The target is the head decoration protein from Marinomonas.

Target sequence: MSDNYGMASVEDVSENFIPFITGEKPQITDTVTIASGSNVAQRALLGRVTATGKYIPCVKTATDGSQIPRRIAIYATDATAADALCPVYCEVECNPSLLVLDDSWSSTNEVKELLADQGIYLRLPV

Starting nanobody, numbered sequentially along the chain: QVKLEESGGGLVQAGRSLRLSCAASEHLFNLPTIGWFRQAPGKERESVAVIFNDLDMRSYADSVKGRFTISRDNAKKTLYLQMNSLKPEDTAVYYCAAQESPETGKWSWGQGTQVTVSS

All structures and binding changes here come from computational predictions, not measurements.

If the binder is edited by p.Thr33Gln, it is predicted to bind much less strongly. In CDR1, Thr33 only grazes the target's Tyr75, whereas glutamine packs against it. In the framework, however, Phe37 and Arg45 leave the target's Ala82, and Glu44 trades its hydrogen bond to Ser36 for contact with Ala81. The longer side chain may shift how the binder sits, and the edit is dropped.

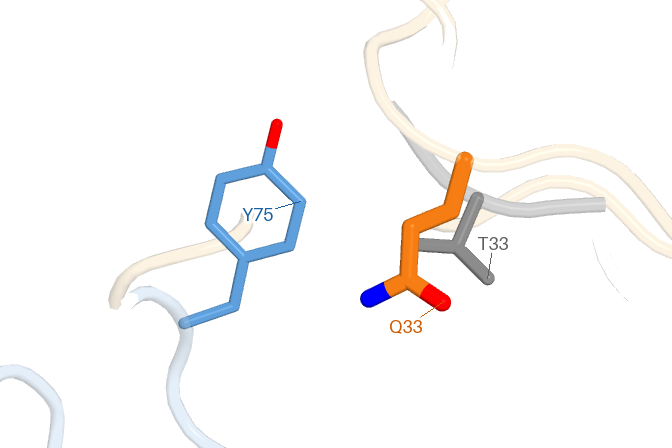
The p.Thr33Gln edit beside the target's Tyr75, with the old side chain gray, the new one orange and the target blue. In every panel, a dashed line is a polar contact in that particular model; the text follows the consensus of the predictions, so the two can differ.

The next edit, p.Val50Thr, is computed to stabilize binding. Val50 in CDR2 packs against the target's Leu85, while threonine, similar in shape but carrying a hydroxyl, only brushes it. This lighter contact does not explain the gain. The variant becomes the parent sequence.

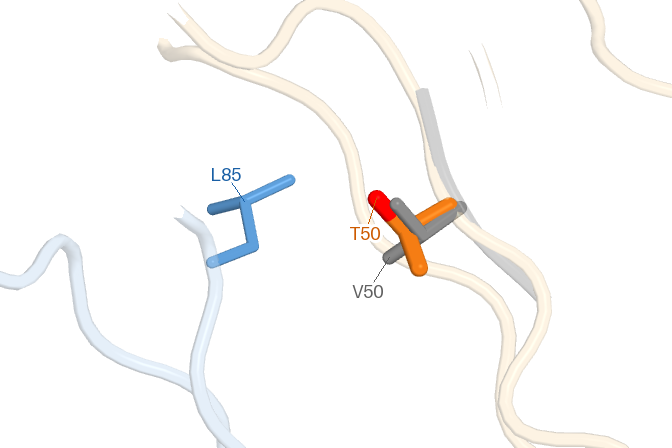
The p.Val50Thr edit beside the target's Leu85.

With p.Ser59Thr/p.Gly105Ile, the binder likely ranks far below the parent sequence. In the parent, Ser59 of CDR2 hydrogen-bonds to the target's Thr31, and Gly105 of CDR3 makes a backbone-to-backbone hydrogen bond with the target's Asp78. The variant cannot be placed reliably. Both new side chains branch close to the backbone and could crowd these bonds, but their effects cannot be separated, and neither is kept.

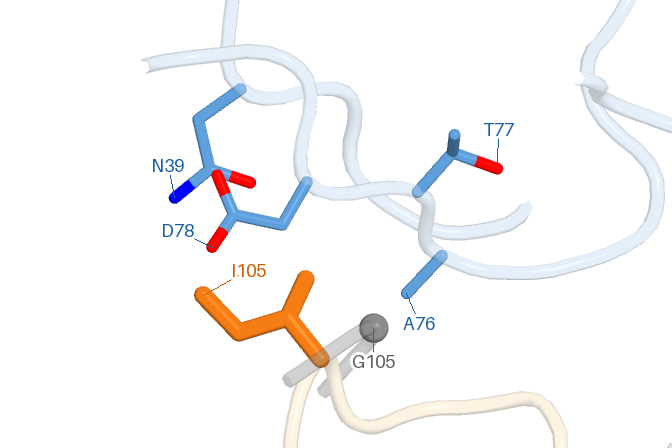
The p.Gly105Ile edit with the target's Asn39, Ala76, Thr77 and Asp78.

After p.Gly105Thr, the binder's predicted hold on the target is looser. Threonine packs along the target's Ala76, Thr77 and Asp78, but glycine's backbone bond is gone. Although the binder gains contacts with Ala81 and Leu85, its Phe37 leaves Ala82 and Ala84, and its Arg45 leaves Ala82. In this setting the new packing apparently fails to repay the losses, so the parent sequence stands.

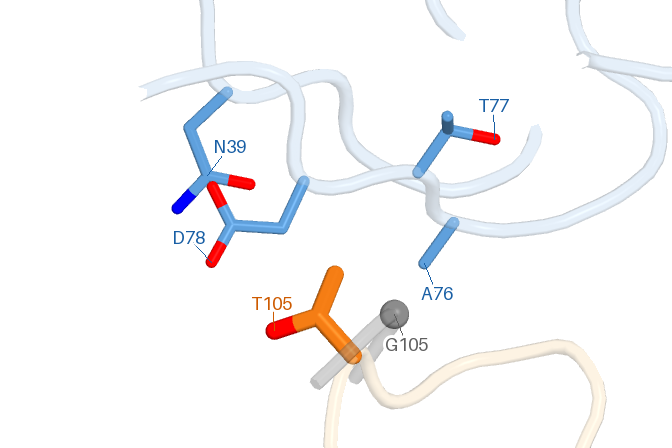
The p.Gly105Thr edit with the target's Asn39, Ala76, Thr77 and Asp78.

The p.Lys106Leu variant is modelled as a far worse binder than the parent sequence. Either side chain at this CDR3 position makes only marginal contact with the target's Asp78. The binder's Glu46 also ceases to lie near the like-charged Asp83, which should if anything help. Removing a positive charge near Asp78 may be the cost, though the contacts do not establish this. Lysine stays.

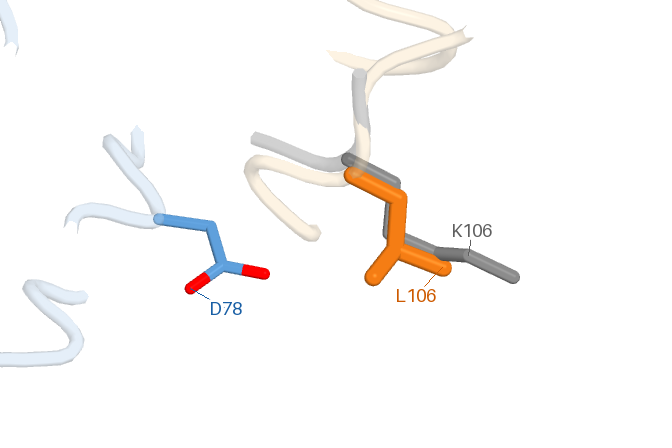
The p.Lys106Leu edit beside the target's Asp78.

As a result of p.Glu103Lys/p.Thr104Pro, predicted affinity falls sharply. These CDR3 residues originally just skim the target, Glu103 at Gln42 and Ala76, and Thr104 at Ala76. No dependable binding arrangement emerges for the variant. Reversing a charge or constraining the backbone with proline could disturb the neighbouring backbone bonds, and both edits are discarded.

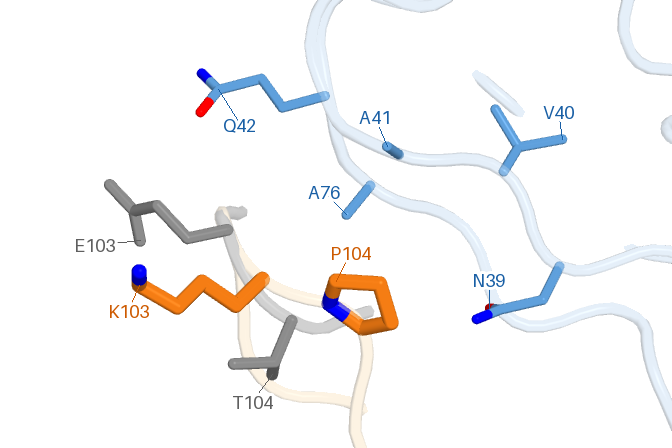
The p.Glu103Lys/p.Thr104Pro edits with the target's Asn39, Val40, Ala41, Gln42 and Ala76.

If the binder receives p.Phe52Val, it is expected to bind far more weakly. The ring of Phe52 in CDR2 lies against the target's Thr31, Tyr75, Leu85, Cys86 and Pro87, a largely nonpolar patch. With valine, the binder's position becomes uncertain. Valine is hydrophobic too, but probably too short to span this patch, so phenylalanine remains.

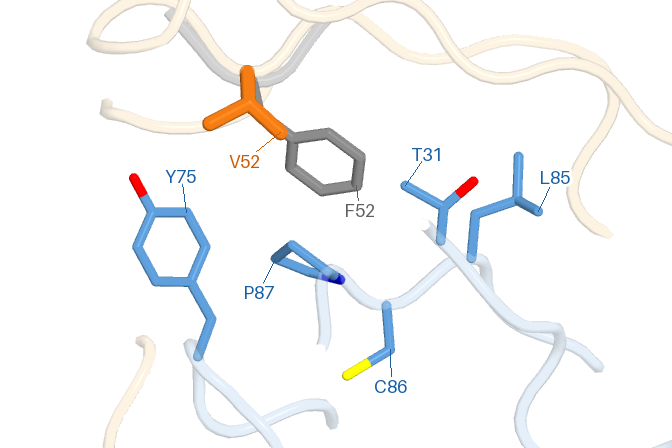
The p.Phe52Val variant laid onto the parent's pose, with the target's Thr31, Tyr75, Leu85, Cys86 and Pro87.

The edit p.Gly105Asn is computed to be strongly destabilizing for binding. In place of glycine's backbone bond, asparagine hydrogen-bonds to the target's Asn39 and to the backbone of Thr77 and Asp78, and packs along Ala76 to Asp78. Yet the binder's Phe37 and Arg45 again lose their contacts with the target's alanines. Additional hydrogen bonds need not improve the whole interface, and the edit is set aside.

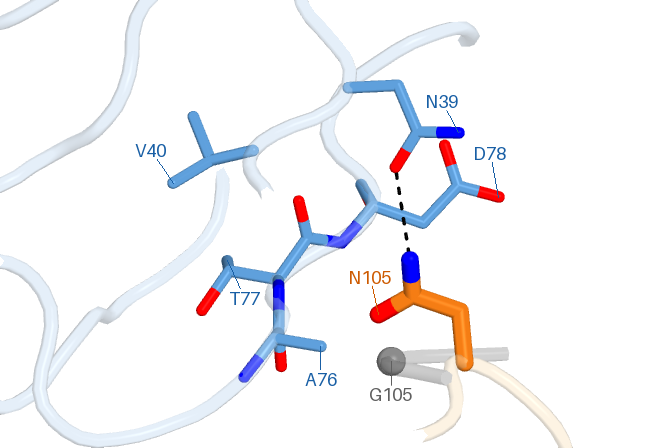
The p.Gly105Asn edit with the target's Asn39, Val40, Ala76, Thr77 and Asp78.

With p.Asp54Tyr/p.Leu55Pro, the binder likely falls well behind the parent sequence. In the parent's CDR2, Asp54 lightly meets the target's Tyr75, while Leu55 rests on Ile74, Tyr75 and Pro87. The variant has no trustworthy placement. Proline could sacrifice that hydrophobic packing and bend the loop, though the bulky tyrosine may also contribute. Neither edit is carried forward.

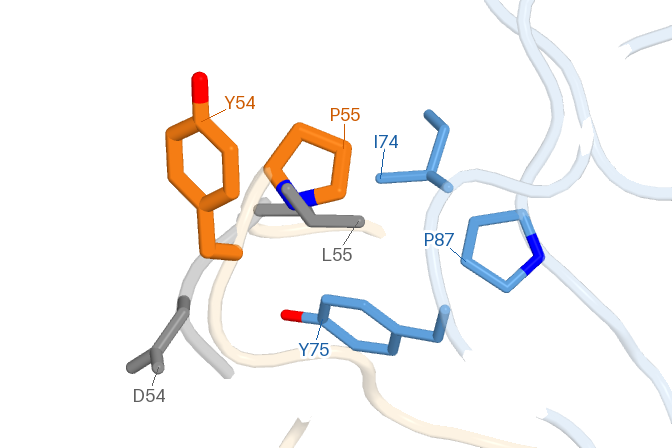
The p.Asp54Tyr/p.Leu55Pro variant laid onto the parent's pose, with the target's Ile74, Tyr75 and Pro87.

Following p.Gly105Leu, the modelled hold is much looser. Leucine exchanges the backbone bond for packing on the target's Asn39 and Ala76 to Asp78, while the binder's Glu44 and Glu103 reach Ala81 and Gln42, respectively. The same Phe37 and Arg45 contacts disappear. Since polar asparagine and nonpolar leucine both fare worse than the smaller threonine, space seems limited here. The parent sequence is unchanged.

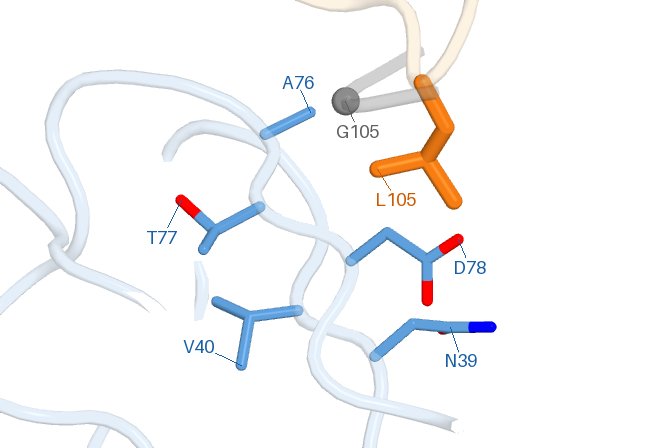
The p.Gly105Leu edit with the target's Asn39, Val40, Ala76, Thr77 and Asp78.

The p.Thr104Ser variant is predicted to be about as good a binder as the parent sequence. Serine, like threonine, only grazes the target's Ala76, so the missing methyl group seems to matter little. Threonine is retained.

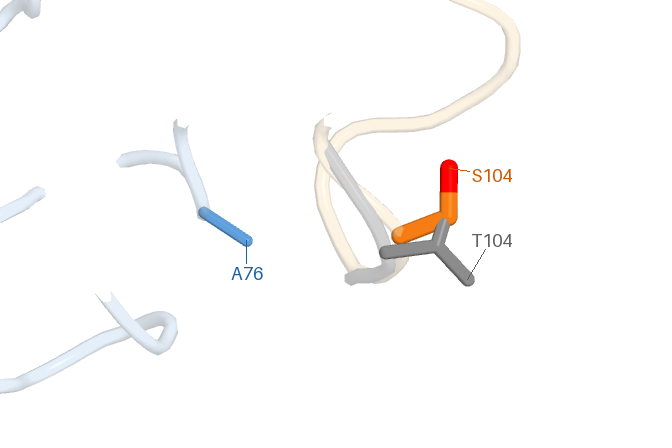
The p.Thr104Ser edit beside the target's Ala76.

As a result of p.Arg58Thr, predicted affinity increases. Neither residue at this CDR2 position makes lasting contact with the target, but over in CDR3, Lys106 now forms a salt bridge with the target's Asp78. The benefit may therefore be indirect, although how it arises is unclear. This variant becomes the parent sequence.

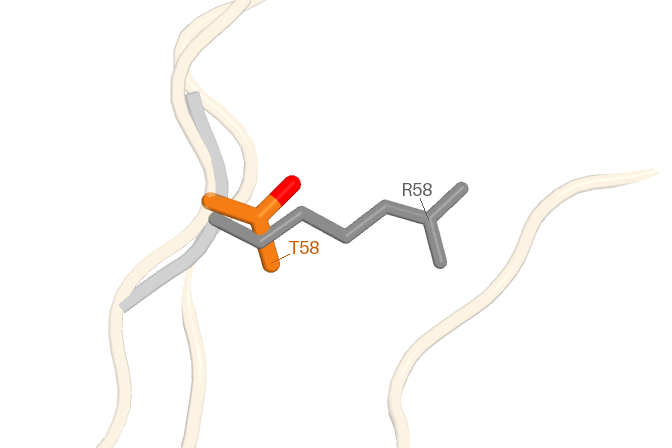
The p.Arg58Thr edit, with no target residue near enough to be drawn.

If the binder is edited by p.Thr33Ala/p.Gly105Thr, it is expected to bind more strongly. Ala33 packs on the target's Tyr75, which threonine only brushed, and the neighbouring Pro32 gains a backbone hydrogen bond to that tyrosine. Thr105 again replaces glycine's backbone bond with packing along Ala76 to Asp78. The binder's Met57 reaches Thr31 and its Glu44 moves from Ser36 to Ala81, while its Phe37 leaves Ala82 and Ala84.

A smaller residue at position 33 may let CDR1 settle closer, consistent with the setback from glutamine. However, alanine is never tried alone, and the earlier step with p.Gly105Thr used a parent that still had Arg58. The credit belongs to the pair, and both edits enter the parent sequence.

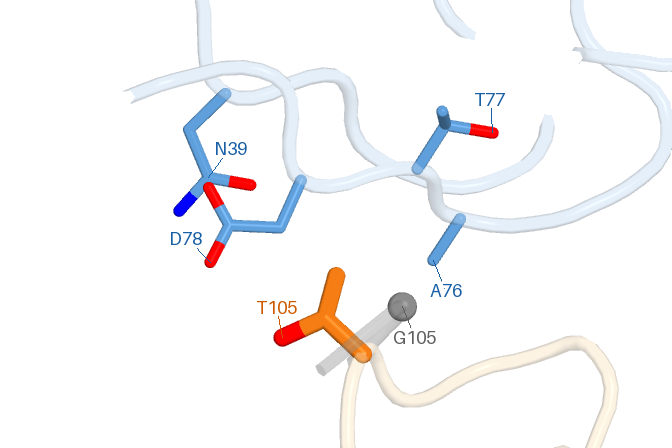
The p.Gly105Thr edit with the target's Asn39, Ala76, Thr77 and Asp78.

The edit p.Glu100Leu is computed to be roughly neutral for binding. Neither glutamate nor leucine at this CDR3 position consistently touches the target, which may be why losing the charge has little effect. The edit is not adopted.

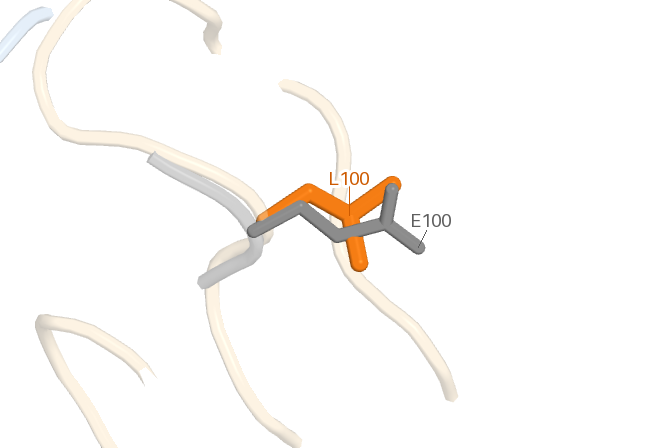
The p.Glu100Leu edit, with no target residue near enough to be drawn.

With p.Pro32Met, the binder likely ranks far beneath the parent sequence. Methionine preserves both the packing and the backbone bond to the target's Tyr75. Elsewhere, the binder's Pro102 gains contact with Gln42 and its Phe52 loses Cys86. These small shifts hardly explain so large a drop; perhaps proline's rigidity helps shape CDR1. Proline stays.

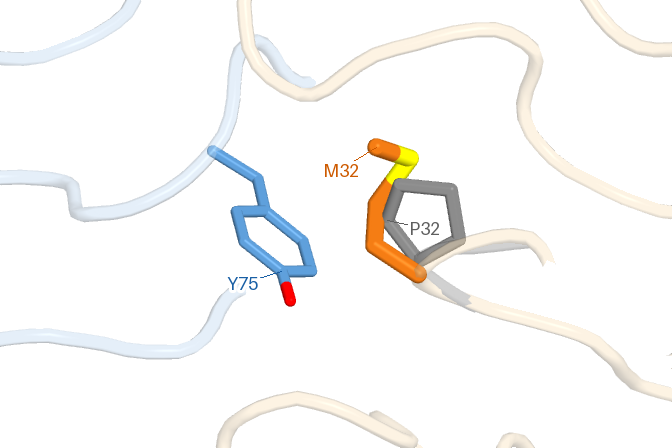
The p.Pro32Met edit beside the target's Tyr75.

After p.Phe52Trp/p.Leu55Phe, the predicted hold is looser. Trp52 covers the same target residues as phenylalanine, while Phe55 keeps Ile74 and Tyr75 but trades Pro87 for Thr29. The binder's Asp54 and Gln99 gain contacts with Tyr75, but its Met57 leaves Pro87 and its Ser59 loses the hydrogen bond to Thr31. Together the larger rings may overfill this patch, and neither is kept.

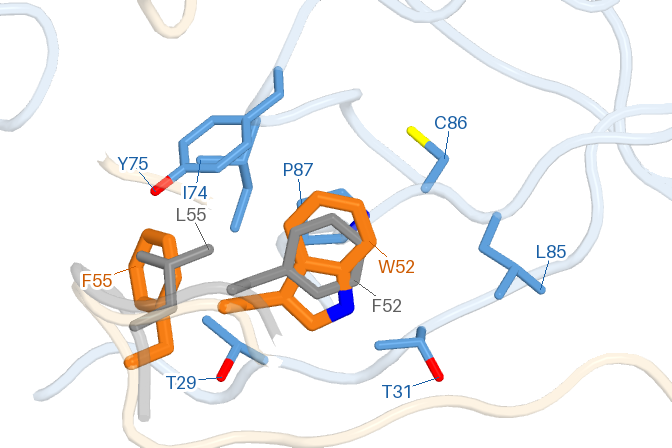
The p.Phe52Trp/p.Leu55Phe edits with the target's Thr29, Thr31, Ile74, Tyr75, Leu85, Cys86 and Pro87.

The best design overall carries p.Thr33Ala/p.Val50Thr/p.Arg58Thr/p.Gly105Thr. It is predicted to bind far better than the starting nanobody, and its interface is modelled with confidence.

Final sequence: QVKLEESGGGLVQAGRSLRLSCAASEHLFNLPAIGWFRQAPGKERESVATIFNDLDMTSYADSVKGRFTISRDNAKKTLYLQMNSLKPEDTAVYYCAAQESPETTKWSWGQGTQVTVSS

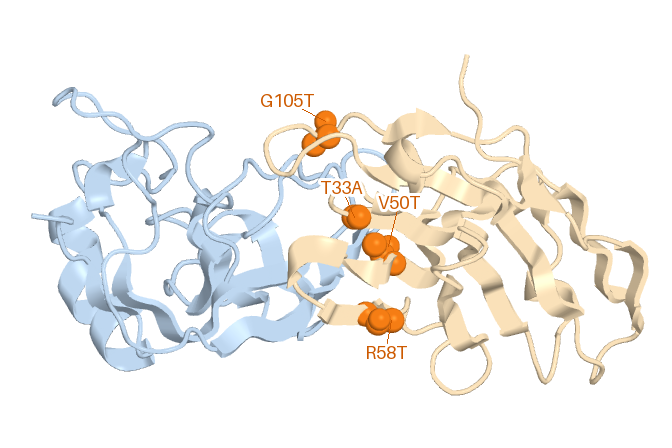
The final complex, with the target pale blue, the binder pale orange and the side chains that differ from the start as orange spheres.

The predictions favor a binder that surrounds the target's Tyr75 and covers the adjacent strands, Thr29 to Thr31 and Leu85 to Pro87. In CDR2, this calls for an aromatic Phe52, flanked by nonpolar Leu55 and Met57, with a small hydroxyl at Ser59 bonding to Thr31. Threonine is preferred at positions 50 and 58, for reasons that remain uncertain. In CDR1, rigid Pro32 and small Ala33 fit against Tyr75. In CDR3, Gln99 and Pro102 bond to the backbone of the target's Ala76, and Thr105 lies along the same loop, though it is favored only in the design that also has Ala33 and Thr58. Lysine is preferred over leucine at position 106.

The predictions argue against shrinking Phe52 to valine, enlarging positions 52 and 55 together, replacing Pro32 with methionine, and placing longer side chains at 33 or 105. The paired edits that bring proline into positions 55 or 104 are also disfavored. On this target, a side chain that gains contacts locally can still accompany a poorer predicted fit overall.